# Reading a Nanobody Interface on a Four-Helix Bundle

## The two chains and the site

The target is a four-helix bundle protein from a Planctomycetota bacterium, and the binder is a nanobody, a single antibody domain that reaches its target mainly through three loops.

Target sequence: MPLASFKELIVWQRARVVVVQVYRLASIGRISRDLGFRSQIQRAAVSVMANIAEGAERDNFREFAYLLRVAKASAGELRSHLILAGDLGFCHQEDIERLEDDLVQISSMLTALIKRQVERSAYTRKA

Starting binder sequence: QVQLVESGGGLVQPGGSLRLSCAASRSIGSNNLMGWYRQAPGKERESVASHLPYGIIFYADSVKGRFTISRDNAKNTVYLQMNSLKPEDTAVYYCTTPSWNEILISWGQGTQVTVSS

Predicted complex (target, then binder):
Amino acid sequence: MPLASFKELIVWQRARVVVVQVYRLASIGRISRDLGFRSQIQRAAVSVMANIAEGAERDNFREFAYLLRVAKASAGELRSHLILAGDLGFCHQEDIERLEDDLVQISSMLTALIKRQVERSAYTRKA
Amino acid sequence: QVQLVESGGGLVQPGGSLRLSCAASRSIGSNNLMGWYRQAPGKERESVASHLPYGIIFYADSVKGRFTISRDNAKNTVYLQMNSLKPEDTAVYYCTTPSWNEILISWGQGTQVTVSS
């Protein structure tokens, strides 16, 4: 069955959850008072979700794979910010570890989805 | 793969109530995404209610205040309590609890809800 909407992608649903939680985390404590860090962490989180959605809206396997790679890079950036937040004592380690686990899973899902789009693109070129 | 069986649909009059159930074939963890969707004839499937990780709950604007999503982890069951039903709520209702291993949301057979006089 063809993809009706990016909302049917499980990785997008998982990214949405992470974005909401990052915004909750950023609205309290020391992060809420560090506007530069807050802006950076929120931007990275939204970028994961947004690039998955944008990629899915492209009618091109290669473009989809490219935007999924950007989303995966943003997931890595977000993980780096979360580690720093933990190191600086901005957040409880438990909150950091849970979000990191979610992002590792999202990164793994993006890798699998990217591979699928690359394979579909290669098949189309041979035809 | 988690198998899902929707039940609890039926025919009700406007203003009535129904409680939909969604039984899973194995444990539904607290970190799973759970949602209810519906599809009326000739229309696209739409999200109705979602019970997401971190205590996040979403409802479609058309059902806010009338529908309540809940879960019973001991019974591996998700519920949708539907109050003040309207004819426009008539649809096949689907539940889903996607796993990390899936690329797309998968659908069961659904349960029919019909609201008419």

Residues are numbered sequentially along each chain, so the binder numbers do not follow an antibody scheme. Every structure and every outcome below is computed, and no experiment has confirmed any of them.

The site lies mostly on the target's helices. Greasy residues (I10, V17, V20, M109, L113) sit among arginines (R14, R16, R24, R98, R116), with acidic E8 and D102 nearby. The binder's first loop includes positions 31 to 33, its second loop 52 to 58, and its third loop 98 to 105. Each candidate is built on the current lead, the best design so far, and replaces it only if it is predicted to bind better.

## Position 52, facing V17

The first candidate changes L to T at position 52, in the second loop. It is binding to the target that is assessed, and the variant is predicted to bind far more strongly than the starting design, so it becomes the current lead. Both side chains pack against target V17. With T, however, the binder's Y54 also bonds to the backbone of R98 and touches L99, while I56 reaches Q21. Perhaps the smaller side chain lets its neighbors settle closer.

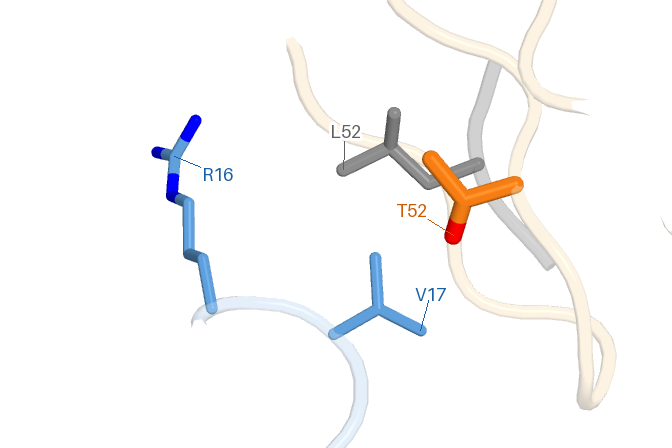
Close-up of L to T at position 52, with the old side chain gray, the new one orange, and target residues R16 and V17 blue. Throughout, dashed lines are the polar contacts of just the one model drawn; the text counts only contacts that most of the models share.

The next candidate pairs T to L at position 52 with S to A at position 99, in the third loop. The way I see it, this pair is a large predicted loss for binding, and the lead stands. S99 only grazes target I10 and R14, so it has little contact to lose. Restoring L52 may account for much of the drop, but the pair cannot prove it, and the model finds no reliable placement for the variant.

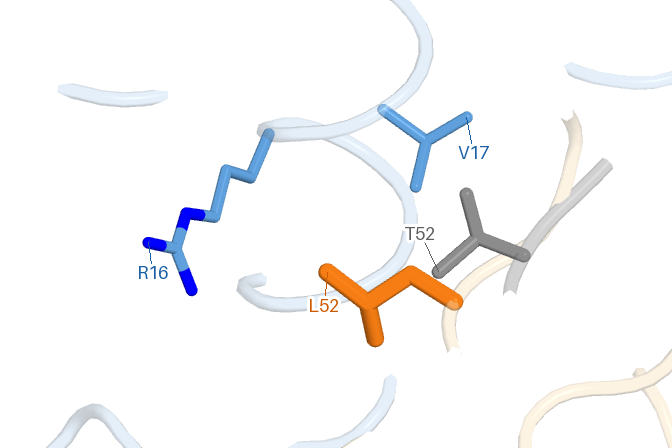
Close-up of T to L at position 52, with target residues R16 and V17.

## Around R14: the first and third loops

Now change N to Y at position 32, in the first loop. It seems that this replacement, placed in the current lead, is strongly unfavorable to predicted binding, and it is dropped. N32 hydrogen-bonds to target R14, whereas Y32 merely brushes it. The likely reason is the lost polar contact, which the larger aromatic ring does not replace.

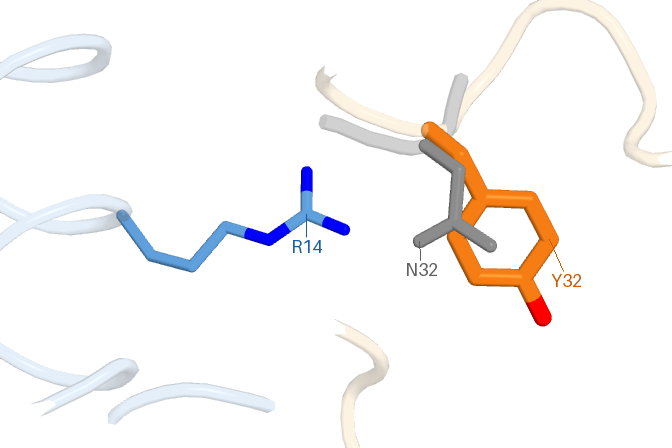
Close-up of N to Y at position 32, with target residue R14.

In the third loop, another candidate combines S to P at position 99 with W to F at position 100. Think of the pair as a steep downgrade to predicted binding; the lead is kept. F100 still packs on R14, D102, Q105 and M109, just as W100 does. Elsewhere, N31 loses its bond to R98 and P53 its packing on V17, though Y37 gains a bond to Q13. These mixed contacts do not clearly explain so large a drop.

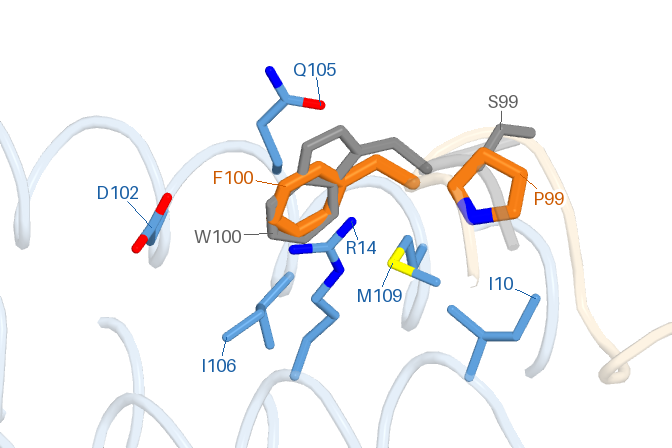
Close-up of W to F at position 100 and S to P at position 99, with target residues I10, R14, D102, Q105, I106 and M109.

## The second loop's outer positions and position 98

This candidate changes P to L at position 53 and F to L at position 58. The pair appears highly detrimental to predicted binding and is not carried forward. In the lead, P53 packs on V17 and F58 on R16 and V20. The new side chains have no dependable modelled position, so the contacts cannot say which change matters more. One possibility is that L58 fails to replace the aromatic ring.

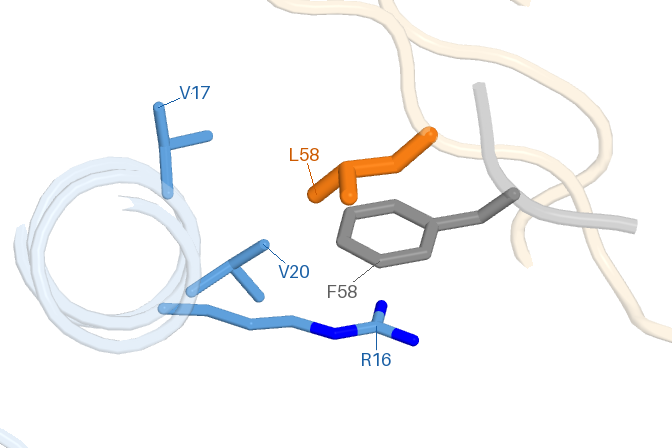
Close-up of F to L at position 58, with target residues R16, V17 and V20.

Next come F to K at position 58 and P to V at position 98. Together they make predicted binding much weaker, and the lead remains. F58 rests against R16 and V20; P98 packs on I10 while its backbone bonds to R14. A positively charged lysine near R16 is plausibly unwelcome, but the effect of V98 cannot be separated from it.

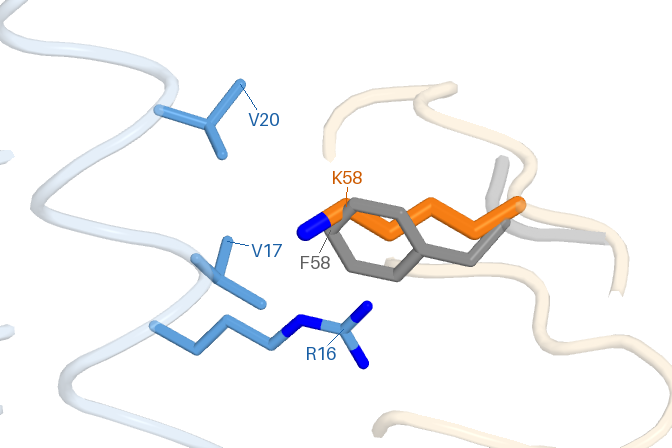
Close-up of F to K at position 58, laid onto the earlier design's pose, with target residues R16, V17 and V20.

A further candidate joins F to L at position 58 with P to G at position 98. Assessed for binding to the target, it is predicted to bind far less strongly than the current lead, which stays. L58 keeps R16 but loses V20, a loss consistent with its lacking the aromatic ring. G98 gives up the packing on I10 yet keeps its backbone bond to R14. The pair leaves the blame unassigned.

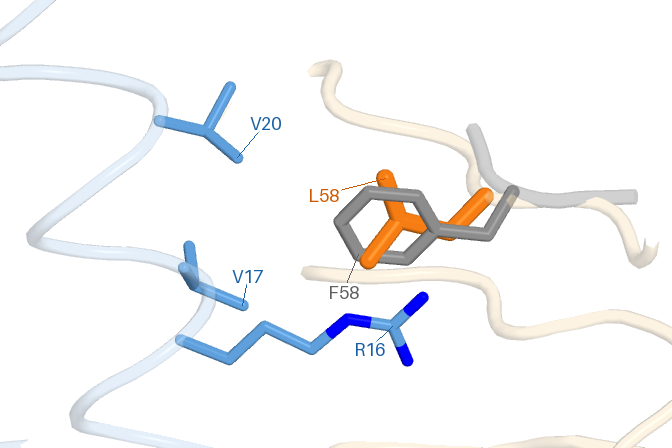
Close-up of F to L at position 58, with target residues R16, V17 and V20.

## Pairs across the three loops

Take P to E at position 53 with I to G at position 103. The way I see it, this is a large predicted loss for binding, so neither change is kept. I103 packs on target R116 and shares a backbone-to-backbone bond with I10. Glycine has no side chain with which to keep that packing, a likely cost, though E53 may add its own.

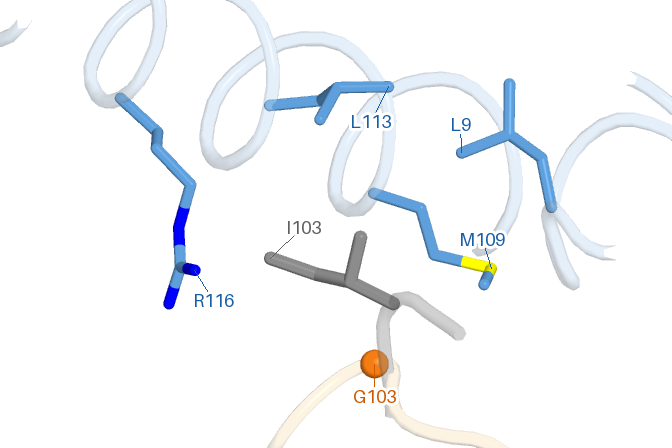
Close-up of I to G at position 103, laid onto the earlier design's pose, with target residues L9, M109, L113 and R116.

The following candidate has N to L at position 31 and F to K at position 58. It seems that this pair, placed in the current lead, is very unfavorable to predicted binding, and the lead is unchanged. N31 bonds to R98 and, through its backbone, to R14. Leucine's side chain cannot hydrogen-bond, which may hurt, but K58 arrives at the same time.

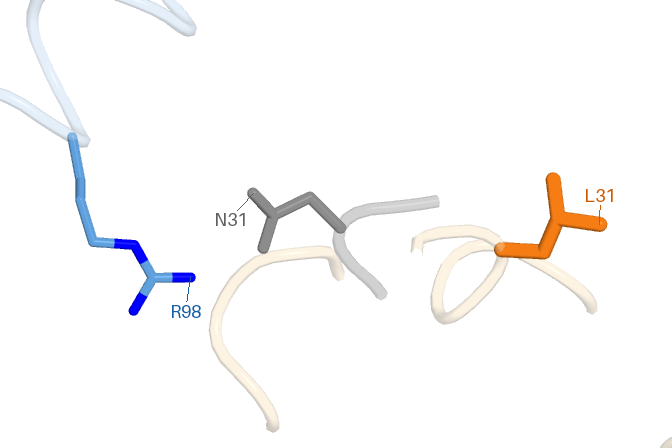
Close-up of N to L at position 31, laid onto the earlier design's pose, with target residue R98.

Two third-loop replacements come next: S to W at position 99 and I to R at position 103. Think of them together as a severe downgrade to predicted binding; they are set aside. R103 would put a positive charge where I103 packs on R116, and like charges repel. That may contribute, as may the bulk of W99.

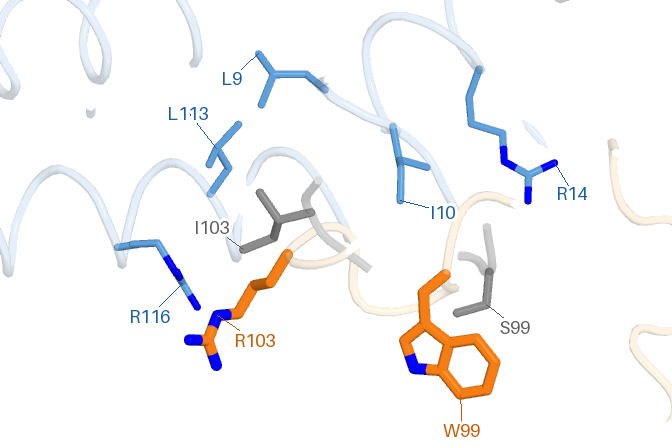
Close-up of I to R at position 103 and S to W at position 99, laid onto the earlier design's pose, with target residues L9, I10, R14, L113 and R116.

Another candidate changes G to W at position 55 and E to K at position 102. The pair appears severely detrimental to predicted binding, and the lead holds. G55 only skims R24, while E102 packs on I10. Lysine reverses the charge at 102 and tryptophan adds much bulk at 55; either could be responsible.

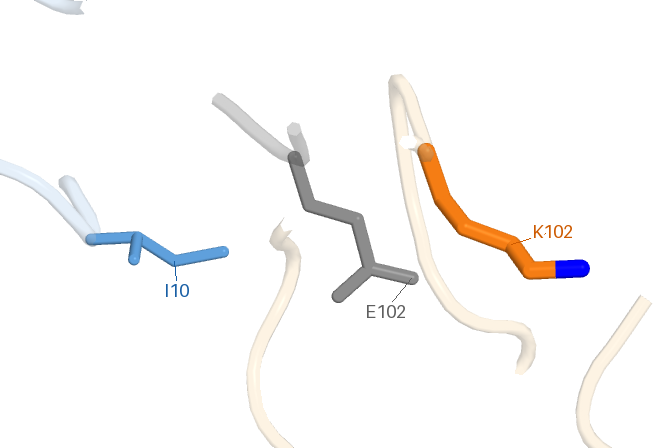
Close-up of E to K at position 102, laid onto the earlier design's pose, with target residue I10.

With I to L at position 56 and P to L at position 98, predicted binding becomes much weaker, and the lead is retained. I56 packs on V20, Q21 and R24. Leucine is just as greasy but differently branched, so shape may matter here; the change at 98 clouds the reading.

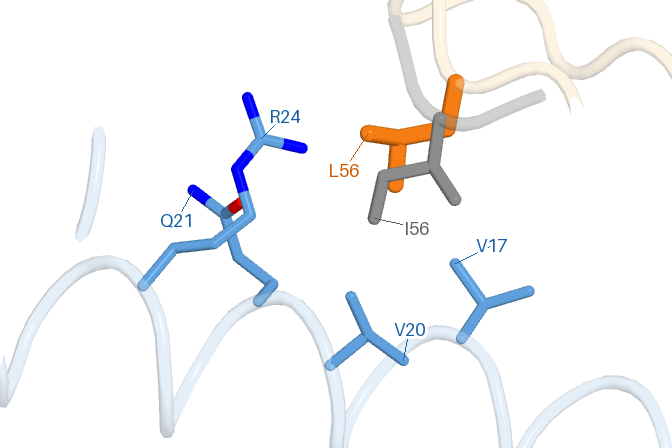
Close-up of I to L at position 56, laid onto the earlier design's pose, with target residues V17, V20, Q21 and R24.

Consider N to F at position 32 with F to I at position 58. When its binding to the target is assessed, this variant is predicted to bind far less strongly than the current lead, so it is not adopted. Phenylalanine's side chain cannot make the hydrogen bond N32 makes to R14, and I58 lacks an aromatic ring. Either loss could contribute.

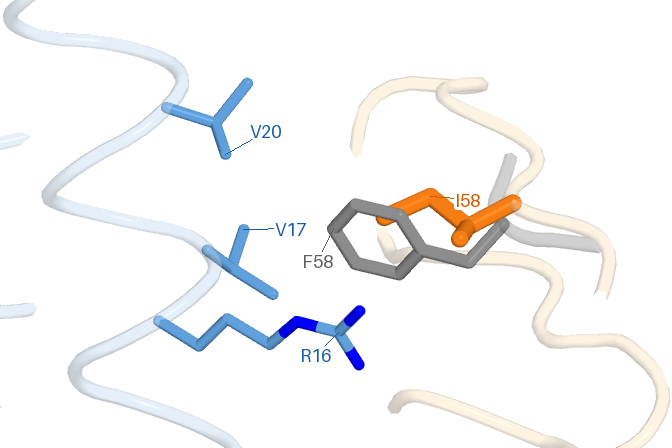
Close-up of F to I at position 58, laid onto the earlier design's pose, with target residues R16, V17 and V20.

## The third loop beside E8 and I10

Here P becomes G at position 98 and I becomes P at position 105. The way I see it, the pair is a plain predicted gain for binding, and both changes enter the current lead. P105 loses the backbone pairing with E8 but packs on both E8 and I10. G98 keeps its backbone bond to R14. Elsewhere, R45 forms a salt bridge with E8 and Y37 bonds to Q13. These new polar contacts may outweigh what is lost, but credit belongs to the pair.

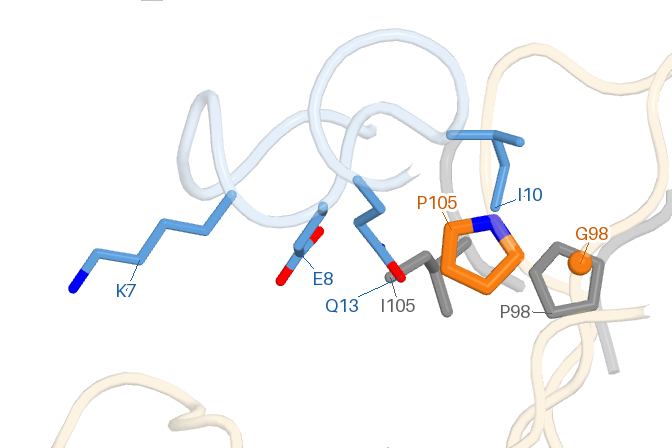
Close-up of I to P at position 105 and P to G at position 98, with target residues K7, E8, I10 and Q13.

## Returning to the first and second loops

This candidate has Y to W at position 54 and F to M at position 58. It seems that the pair, placed in the new lead, is strongly unfavorable to predicted binding, and it is discarded. W54 keeps Y54's contacts, including the bond to D102, and adds L99. M58 holds R16 but loses V20. The missing aromatic ring at 58 is a possible cause, not an isolated one.

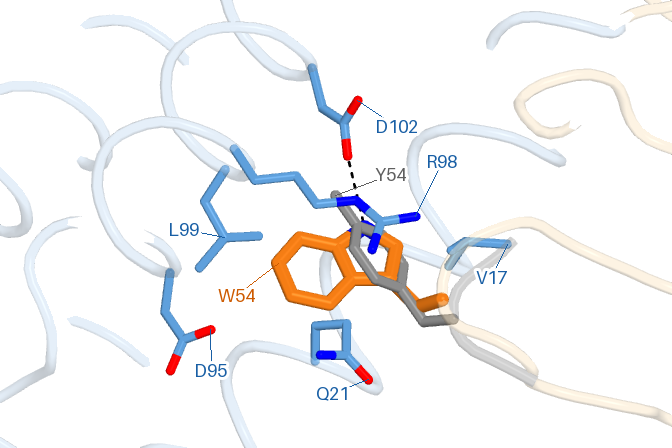
Close-up of Y to W at position 54, with target residues V17, Q21, D95, R98, L99 and D102.

Now a single change: L to N at position 33. Think of it as a clear downgrade to predicted binding; L33 stays. Leucine packs on I10, Q13 and R14, while asparagine only grazes Q13, R14 and V17. A polar side chain probably suits this partly greasy patch less well, even though N31 gains a bond to D102.

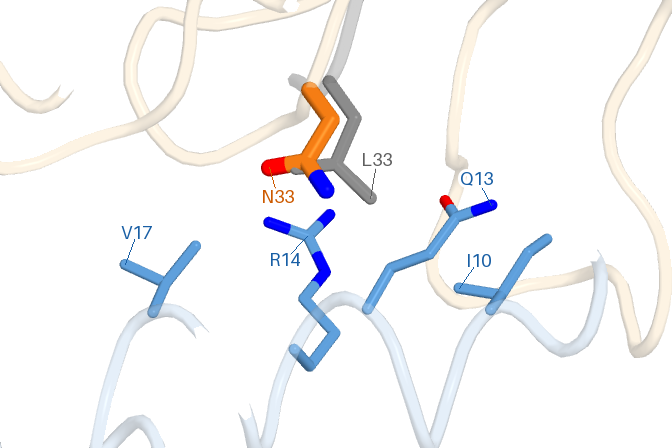
Close-up of L to N at position 33, with target residues I10, Q13, R14 and V17.

Next door, N becomes S at position 31. The replacement appears inconsequential for predicted binding, and the lead is left as it is. Both residues bond to R14 through the backbone, which probably explains why the swap of side chains matters so little.

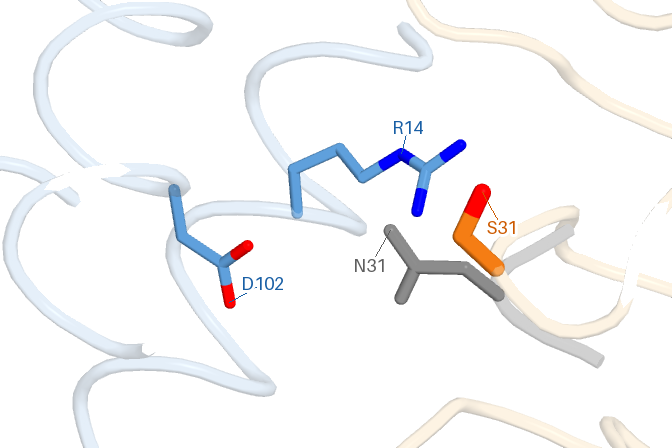
Close-up of N to S at position 31, with target residues R14 and D102.

Finally, I to L at position 57 makes predicted binding no different, and the lead is unchanged. Neither side chain has a steady contact with the target, and the two are alike in size and greasiness, so a flat result is unsurprising.

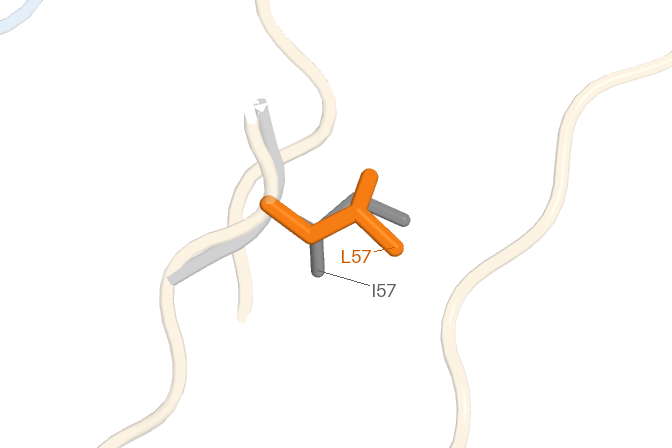
Close-up of I to L at position 57, where no target residue is close enough to be drawn.

## The finished binder

The overall best design carries T52, G98 and P105, and is predicted to bind far more strongly than the starting design.

Final binder sequence: QVQLVESGGGLVQPGGSLRLSCAASRSIGSNNLMGWYRQAPGKERESVASHTPYGIIFYADSVKGRFTISRDNAKNTVYLQMNSLKPEDTAVYYCTTGSWNEILPSWGQGTQVTVSS

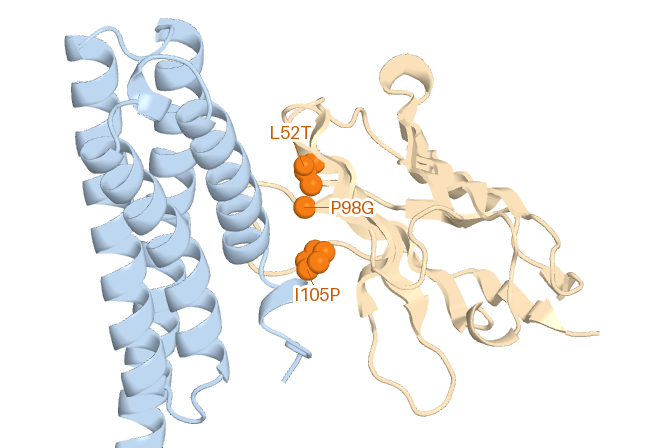
The whole final complex, with the target pale blue, the binder pale orange, and the side chains that differ from the start shown as orange spheres.

## What this target wants from a binder

The predictions favor a compact, polar threonine at 52 against V17, and a greasy leucine at 33 over I10, Q13 and R14. They favor asparagine at 32, where a hydrogen bond meets R14; tyrosine alone there is costly. At 31, serine does as well as asparagine, while leucine was tried only alongside another change.

Keeping phenylalanine at 58, over R16 and V20, looks prudent: leucine, lysine, isoleucine and methionine all appear in much weaker candidates, though always with a second replacement. Similar caution applies to isoleucine at 56 and 103 and tryptophan at 100. In the third loop, glycine at 98 with proline at 105 is favored as a pair, beside a salt bridge from R45 to E8.

What to avoid, on this evidence, is trading a polar contact with R14 for bulk, or a packed greasy side chain for a polar one at 33. Adding positive charge near the target's arginines is also a doubtful choice, though it was never tested alone. Position 57, which faces no target residue, offers little to gain from a swap as mild as isoleucine to leucine.